# Antibody Fv variants against a Mesorhizobium lipocalin-like protein

The starting design is an antibody Fv that sits across the strands and neighbouring loops of its target, a lipocalin-like domain-containing protein from Mesorhizobium.

Target: MPPGEDVPAKYVAFSGIWGGQLDGMYDGKLAVLTITRGGNVTATYAWGDVADNKPGVADGEGKIFGNTLKLRRLPNGADVSAVIQADGTLAVTYGLADRTYTGTFTKQ

Starting design: VH: EVQLVQSGAEVKKPGASVKVSCKASGYIFIYYIMHWVRQAPGQGLEWIGGISALLDVTIYRRKFQGRVTMTADTSTSTVYMELSSLRSEDTAVYYCARKNLYDFGYWGQGTLVTVSS VL: DVQVTQSPSSLSASVGDRVTITCRSSQSLDDPDGPILLSWYLHKPGKAPQLLIYEASNRASGVPDRFSGSGSGTDFTLTISSLQPEDFATYYCMQLDGAIFTFGQGTKVEIK

Here is the predicted structure of the unmutated complex.
Amino acid sequence: MPPGEDVPAKYVAFSGIWGGQLDGMYDGKLAVLTITRGGNVTATYAWGDVADNKPGVADGEGKIFGNTLKLRRLPNGADVSAVIQADGTLAVTYGLADRTYTGTFTKQ
Amino acid sequence: EVQLVQSGAEVKKPGASVKVSCKASGYIFIYYIMHWVRQAPGQGLEWIGGISALLDVTIYRRKFQGRVTMTADTSTSTVYMELSSLRSEDTAVYYCARKNLYDFGYWGQGTLVTVSS
Amino acid sequence: DVQVTQSPSSLSASVGDRVTITCRSSQSLDDPDGPILLSWYLHKPGKAPQLLIYEASNRASGVPDRFSGSGSGTDFTLTISSLQPEDFATYYCMQLDGAIFTFGQGTKVEIK
């Protein structure tokens, strides 16, 4: 999805559909749908099994701070953030309860 | 304005399948997850499942797993719910509903499915 | 899975009455860093359900201020401060846990 006309180039790098695995085993998908000049984001996130957490999908909102996109807490209680990397991947952190899962997502 | 318009009432025999459609308008279809909820006569509301057309992901309540299939046609902004191996207790009004962030703010008009022998 | 149970199953009331409906979840819905994912719906026969309250206490757009939601933990309340003729309906609480939505069994509000 194309971002808005005057969105900074560094924010535009987050645009698109991203997929990967958290801790090498738990599937995740992130679609970054709209990005504003101020770094406000609409998104959709789909999660696979994470420990005893059931798979799901939810619409989401987020905000970009520097090189980091942070989503509003998902309905399963997860906090998701993504750091844009120089190689064009996202370093994703998925926090659920007191546990943290990490993975590299690539643009699909 | 957001509108969800469903297909018409169906009468089916036990063991058959039914496919109900929900055509969306007034918003960007792929940006939102579409859900299905039913109400059998004398019963409460029951969530069946939902679909993200964008991510090609479906989630179903366990009791419907294996009997329900949700699909989407992005070219027509339409979601379908197919329920197979119908039983008399599947007689219900079926609603599509678009989720806002956490809640169902927009609903279709409902489709009555009657399963009778 | 989280279950929600409403009380009462039905009630009779007159126009102008204060009506209180409760919803109890099988586990706490509190989240120190997120919203309480409990909502209330109104449903009349032959019509689509209508969202009244989201995130336990927020009125949806266009919902009159006689409707209010409150509660935390496992106990939640929908209050109608002065019942109007159009309020005779069945009311449902709903919770969201992960991607799974669960409705209460409903509370039918009937004219006395």
């Amino acid at each position: 999805m194309p971002p808005g006309e005057d969105v900074p180039a560094k924010y535009v790098a987050f645009s698109g559909i991203w997929g990967g695995q958290l801790d090498g085993m738990y599937d995740g998908k992130l679609a970054v749908l709209t990005i504003t000049r101020g770094g406000n984001v609409t998104a959709t996130y789909a999660w696979g099994d994470v420990a005893d957490n059931k798979p799901g999908v939810a619409d989401g909102e987020g905000k970009i701070f520097g090189n980091t996109l942070k989503l509003r807490r998902l309905p399963n209680g997860a906090d998701v953030s993504a750091v844009i990397q120089a190689d064009g991947t996202l370093a994703v952190t998925y926090g659920l309860a007191d546990r943290t899962y990490t993975g590299t997502f690539t643009k699909q | 304005e957001v509108q969800l318009v469903q297909s018409g009432a169906e009468v089916k025999k036990p063991g058959a399948s039914v496919k109900v459609s929900c055509k969306a308008s007034g918003y960007i279809f792929i940006y939102y997850i579409m859900h299905w909820v039913r109400q059998a006569p004398g019963q409460g509301l029951e969530w069946i499942g939902g679909i993200s057309a964008l991510l090609d992901v479906t989630i179903y309540r366990r009791k419907f797993q294996g009997r329900v299939t949700m699909t989407a046609d992005t070219s027509t902004s339409t979601v379908y719910m197919e329920l197979s191996s119908l039983r008399s207790e599947d007689t219900a009004v079926y609603y599509c509903a678009r989720k806002n962030l956490y809640d169902f703010g927009y609903w279709g008009q409902g489709t009555l499915v009657t399963v009778s022998s | 899975d989280v279950q929600v149970t409403q009380s009462p199953s039905s009630l009779s009331a007159s126009v102008g009455d204060r009506v209180t409906i409760t919803c109890r979840s099988s586990q706490s819905l509190d989240d120190p860093d997120g919203p309480i994912l409990l909502s209330w719906y109104l449903h009349k026969p032959g019509k689509a359900p209508q969202l009244l309250i989201y995130e336990a206490s927020n009125r949806a757009s266009g919902v009159p201020d006689r409707f209010s939601g409150s509660g935390s933990g496992t106990d939640f309340t929908l209050t109608i401060s002065s019942l109007q003729p159009e309020d005779f309906a069945t009311y449902y609480c709903m919770q969201l846990d992960g991607a799974i939505f669960t409705f209460g069994q409903g509370t039918k509000v009937e004219i006395k």

Numbering is sequential along each chain. VH CDR-H1 and CDR-H2 lie mainly on the strands, around target Ile17, Lys29, Thr44 and Val57. CDR-H3 reaches target Asp59 and Gly60, while VL meets the target loop carrying Arg72, Arg73 and Pro75.

All structures and effects on binding here are computed, not measured. Each trial alters the running best, and its swaps are carried forward only where stated.

Trial 1. VH valine 57, which rests against target Val57, goes to tyrosine. Versus the running best, the variant is predicted to be a far weaker binder. It cannot be placed reliably, perhaps because the ring is too large for this spot.

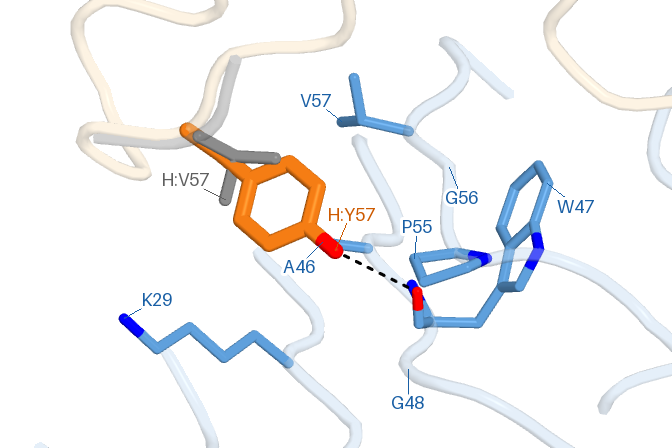
VH valine 57 to tyrosine, with the old side chain gray, the new one orange, and target residues including Trp47 and Val57 blue. In every panel, a dashed line is a polar contact in that particular model; the description keeps to bonds found in a majority of the models.

Trial 2. VL leucine 37, in contact with target Pro75, goes to isoleucine. The variant is predicted to underperform the running best. Its pose is uncertain, but branching nearer the backbone may spoil the fit against the proline.

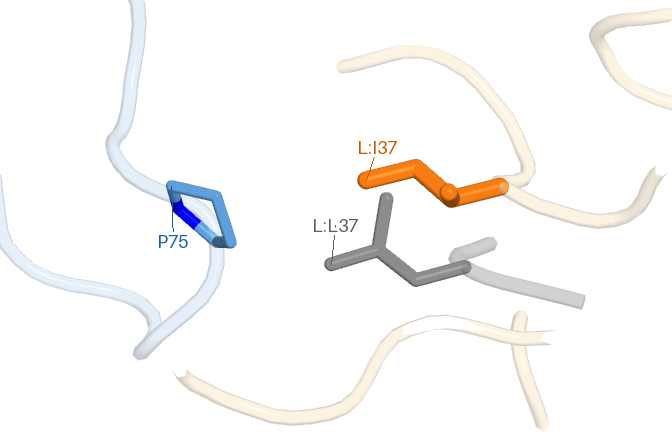
VL leucine 37 to isoleucine, with target Pro75.

Trial 3. VL aspartate 33, which lies against target Arg73 in a salt bridge, goes to glycine. The swap seems favorable to modelled binding and is kept. Gly33 holds no lasting contact, but the backbone of VL Pro32 now hydrogen-bonds to Arg73. Glycine may let the loop settle differently.

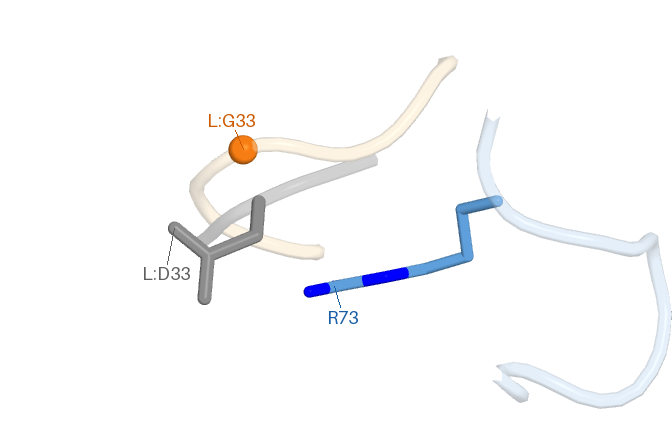
VL aspartate 33 to glycine, with target Arg73.

Trial 4. VL aspartate 31, also salt-bridged to target Arg73, goes to serine. This greatly improves predicted binding and is kept. Serine only grazes Arg73. VH Lys99 regains a salt bridge to target Asp59, VH Tyr102 meets target Pro75, and the VL Gly34 backbone hydrogen-bonds to target Arg72, while VH Ile33 leaves target Ala58 and Asp59. Releasing Arg73 may allow a better overall seating.

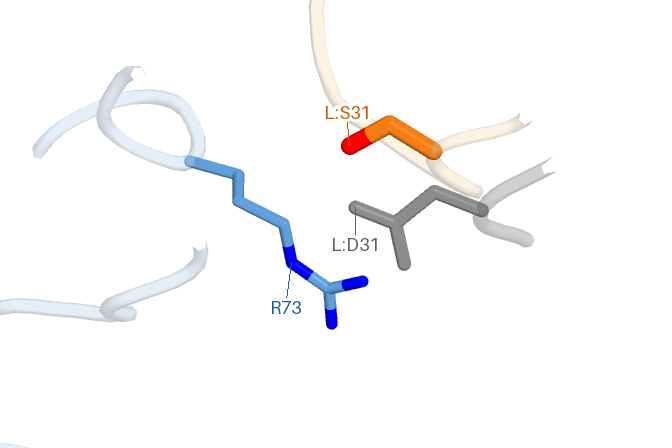
VL aspartate 31 to serine, with target Arg73.

Trial 5. VH leucine 101, lying along target Asp59, Gly60 and Glu61, goes to lysine. With this swap, binding is expected to stay about flat. Lysine only brushes Glu61 and the VH Lys99 salt bridge is lost, so the added charge apparently finds no useful partner.

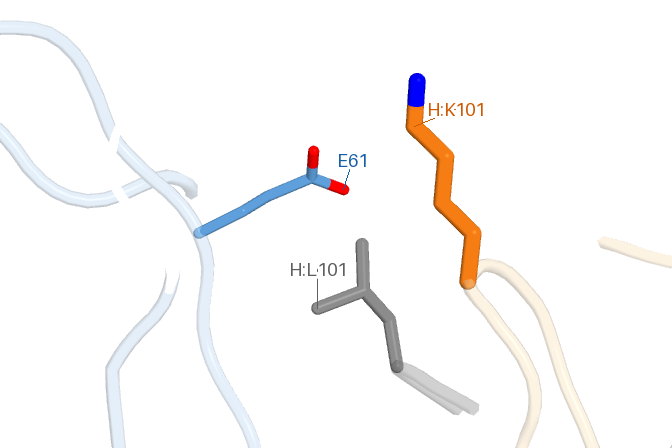
VH leucine 101 to lysine near target Glu61, with the old binder laid onto the new pose.

Trial 6. VH isoleucine 59, which covers target Gly56, goes to phenylalanine. Against the running best, this is computed to be the weaker binder. The ring shifts to target Val57 and VH Tyr31 loses target Thr34, suggesting that the extra bulk nudges VH aside.

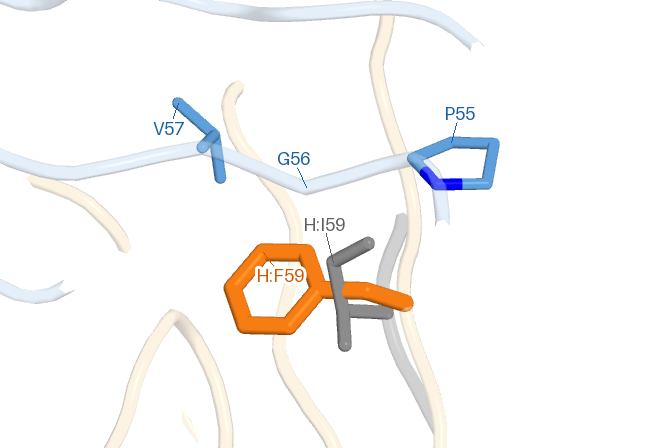
VH isoleucine 59 to phenylalanine, with target Pro55, Gly56 and Val57.

Trial 7. VL leucine 96, which presses on target Pro75, goes to isoleucine. The variant roughly matches the running best in predicted binding. Contact with Pro75 thins and VL Gly98 loses its backbone bond there, possibly offset by a new hydrogen bond from VH Tyr102 to target Glu61.

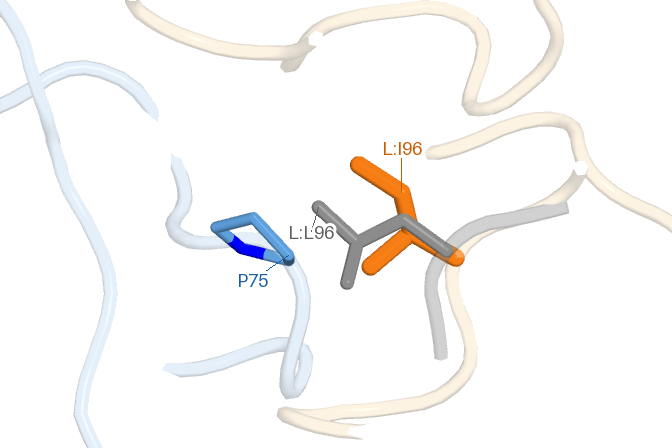
VL leucine 96 to isoleucine, with target Pro75.

Trial 8. VH isoleucine 33, seated on target Val57, goes to valine. The swap appears highly unfavorable to modelled binding. Valine merely skims target Asp59, and VH Tyr31 loses target Leu33 and Thr34. Isoleucine's extra carbon probably supplies the reach that anchors CDR-H1.

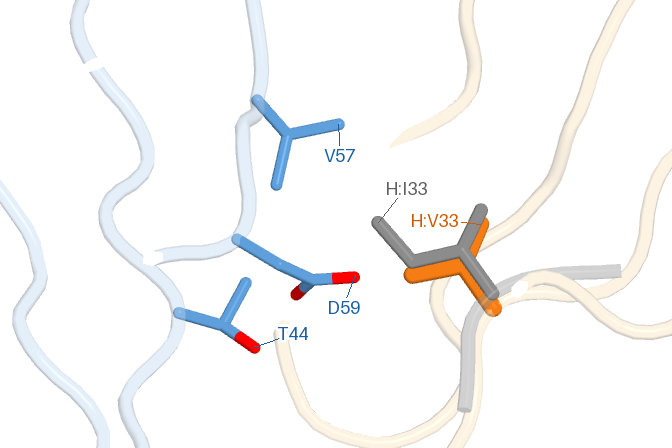
VH isoleucine 33 to valine, with target Thr44, Val57 and Asp59.

Trial 9. VH tyrosine 102, which leans on target Pro75, goes to phenylalanine. This impairs predicted binding. The ring keeps Pro75, but VL Gly34 loses its bond to target Arg72. A polar tip may suit these charged surroundings.

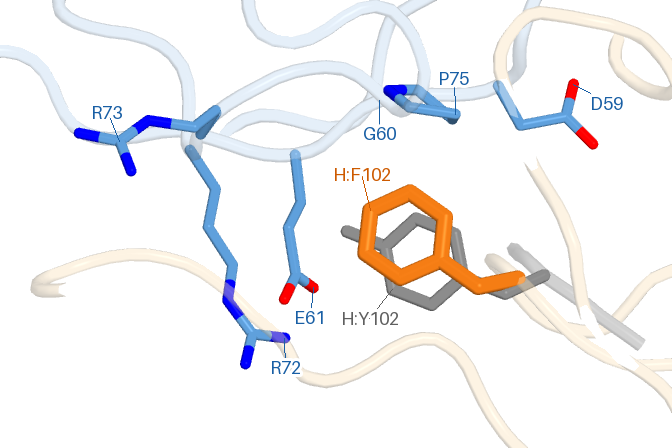
VH tyrosine 102 to phenylalanine, with target Glu61, Arg72 and Pro75.

Trial 10. VH leucine 101, spanning target Asp59 to Glu61, goes to tyrosine. If this is applied, binding is expected to fall sharply. Tyrosine retains Gly60 and Glu61, but the contacts gained in trial 4 disappear, so the ring may displace neighbouring loops. Lysine loses those contacts too, so they do not explain the drop.

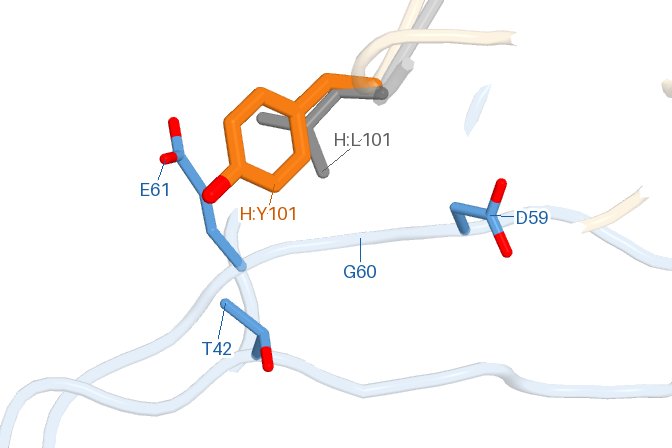
VH leucine 101 to tyrosine, with target Asp59, Gly60 and Glu61.

Trial 11. VH tyrosine 32, which has no stable target contact, goes to histidine, and VH lysine 99, salt-bridged to target Asp59, goes to glutamine. Versus the running best, this is predicted to be the stronger binder, and both swaps are kept. His32 also lacks a stable contact and Gln99 hardly reaches Asp59, which now hydrogen-bonds to the VH Leu101 backbone. That bond may help, but neither swap can be credited alone.

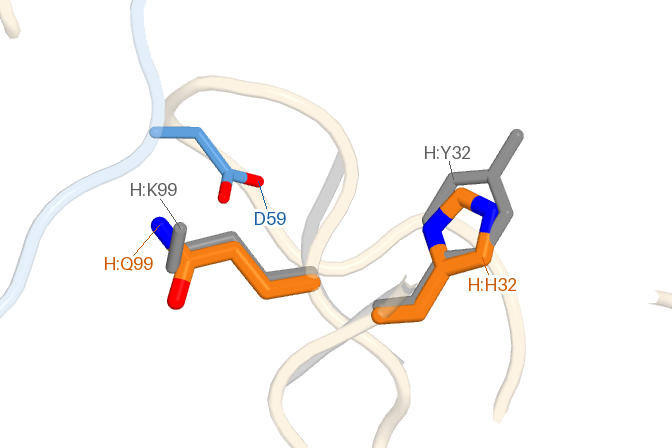
VH tyrosine 32 to histidine and lysine 99 to glutamine, with target Asp59.

Trial 12. VH tyrosine 102, now hydrogen-bonded to target Glu61 as well as touching Pro75, goes to asparagine. Predicted binding stands about level with the running best. Asparagine makes only glancing contacts, but VH Tyr31, Ile33 and Ser52 gain packing on the strands. Given trial 9, polarity may matter more here than a ring, although the backgrounds differ.

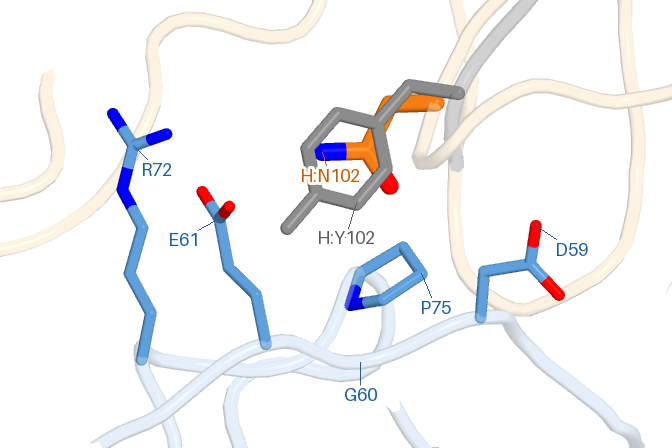
VH tyrosine 102 to asparagine, with target Asp59, Glu61 and Pro75.

Trial 13. VL glycine 34, whose backbone bonds to target Arg72, goes to aspartate. The swap seems inconsequential for modelled binding. Aspartate keeps that bond and adds a salt bridge to target Arg73, whose benefit may be cancelled by the cost of shedding water.

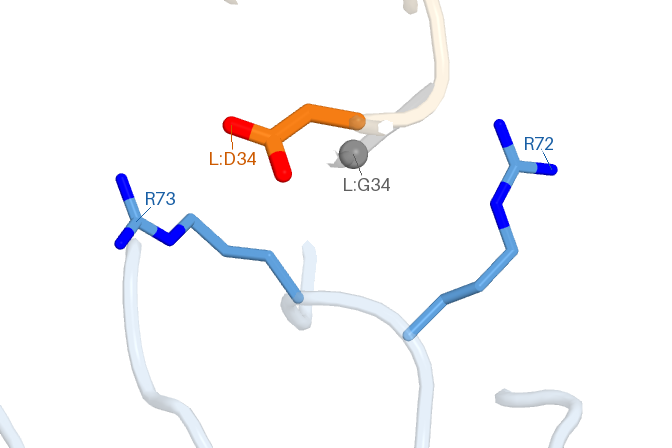
VL glycine 34 to aspartate, with target Arg72 and Arg73.

Trial 14. VL glycine 98, bonded backbone to backbone with target Pro75, goes to methionine. This hardly moves predicted binding. The bond survives and methionine reaches target Asn53 and Asn76, while VL Ala99 leaves target Gly56, plausibly an even trade.

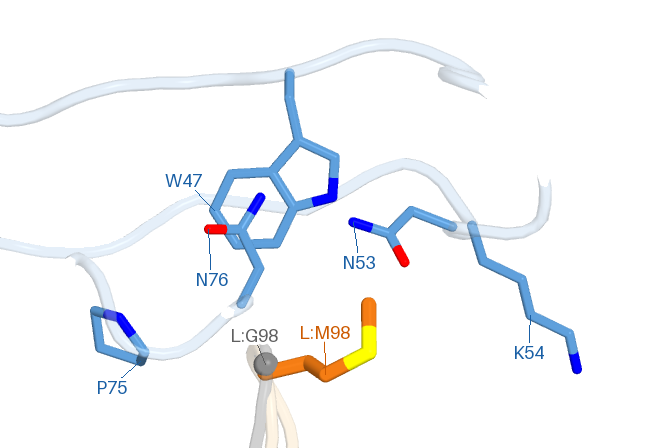
VL glycine 98 to methionine, with target Asn53, Pro75 and Asn76.

Trial 15. VL glycine 33, in faint contact with target Arg72 and Arg73, goes back to aspartate. If this is applied, binding is expected to stay much the same. Contact remains faint, suggesting that glycine's advantage in trial 3 depends on the surrounding sequence, perhaps on VL Asp31.

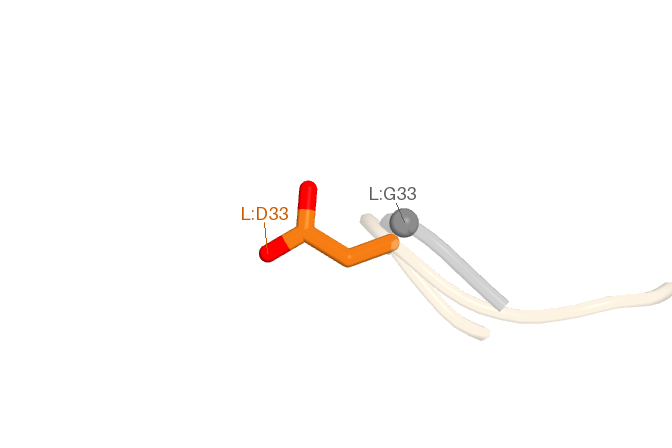
VL glycine 33 to aspartate, with no target residue close enough to draw.

Trial 16. VH leucine 101, which covers target Gly60 and Glu61 and bonds through its backbone to Asp59, goes to glycine. Compared with the running best, this is predicted to be the weaker binder. Only a light touch on Asp59 remains, so leucine probably both fills space and steadies the loop.

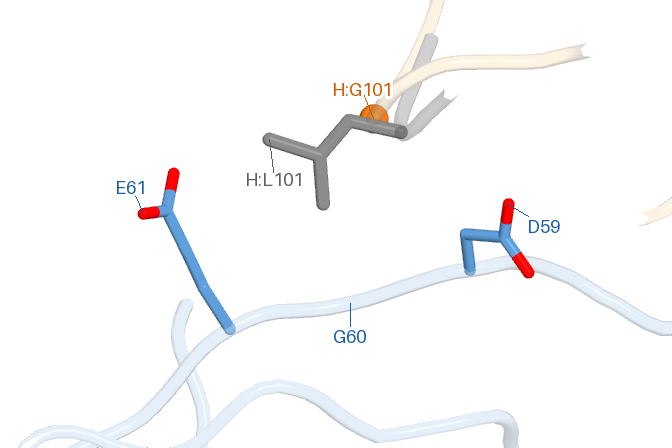
VH leucine 101 to glycine, with target Asp59, Gly60 and Glu61.

Trial 17. VH leucine 55 goes to aspartate and VL serine 31 to threonine. The leucine nestles among target Lys29, Thr44 and Ala46, its backbone bonded to Lys29, while the serine grazes target Arg73. The pair is predicted to fall far short of the running best, and no reliable pose emerges. Burying a charge in leucine's place is a plausible cause, but the swaps are not tested separately.

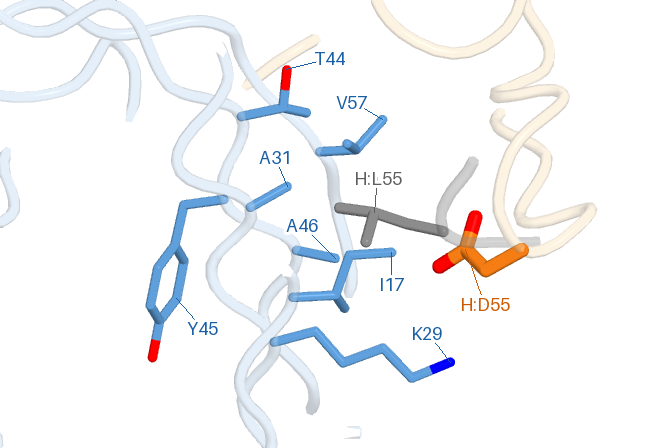
VH leucine 55 to aspartate, laid onto the earlier design's pose, with target Lys29, Thr44 and Ala46.

Trial 18. VH isoleucine 33, still on target Val57, goes to tyrosine. This looks highly unfavorable to modelled binding. The variant has no dependable pose. Together with trial 8, this suggests a site with little tolerance for a change in size.

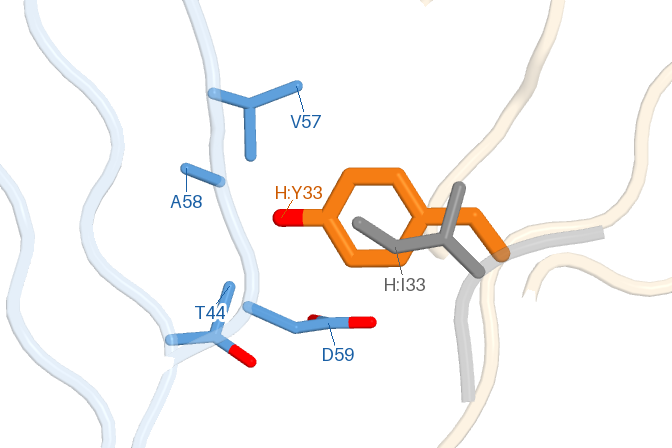
VH isoleucine 33 to tyrosine, with target Thr44, Val57 and Asp59.

The overall best is the trial 11 design, predicted to bind far better than the start. It carries VH tyrosine 32 to histidine and lysine 99 to glutamine, with VL aspartate 31 to serine and aspartate 33 to glycine.

Final design: VH: EVQLVQSGAEVKKPGASVKVSCKASGYIFIYHIMHWVRQAPGQGLEWIGGISALLDVTIYRRKFQGRVTMTADTSTSTVYMELSSLRSEDTAVYYCARQNLYDFGYWGQGTLVTVSS VL: DVQVTQSPSSLSASVGDRVTITCRSSQSLDSPGGPILLSWYLHKPGKAPQLLIYEASNRASGVPDRFSGSGSGTDFTLTISSLQPEDFATYYCMQLDGAIFTFGQGTKVEIK

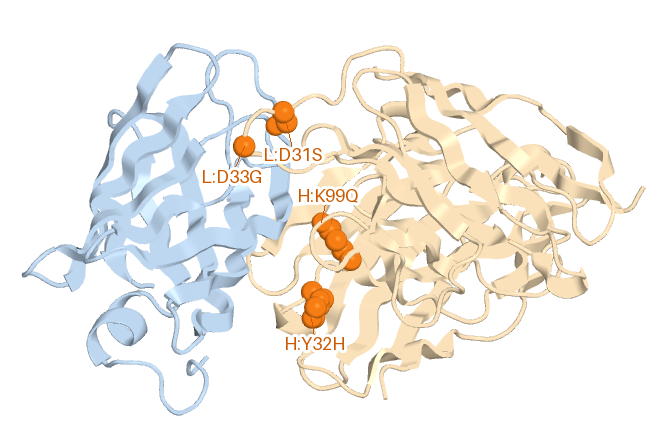
The final complex, with the target pale blue, the binder pale orange and side chains that differ from the start as orange spheres.

On the target's strands, the predictions favor closely sized aliphatic side chains: VH Ile33 and Val57 against target Val57, VH Ile59 over target Gly56, and probably VH Leu55 beside target Lys29 and Thr44. VH position 101 suits leucine or lysine over target Gly60 and Glu61, but not glycine or tyrosine. Around target Pro75, they favor leucine at VL 37 and a polar-tipped residue at VH 102, with more latitude at VL 96 and 98.

Near target Arg72, Arg73 and Asp59, the favored designs have a small neutral residue at VL 31 and trade several salt bridges for backbone hydrogen bonds, although VL Glu55 still pairs with Arg72. Adding complementary charges brings no predicted gain. The main things to avoid are aromatic rings at VH 33, 57, 59 and 101, trimming VH 33 or 101, and possibly a charge at VH 55.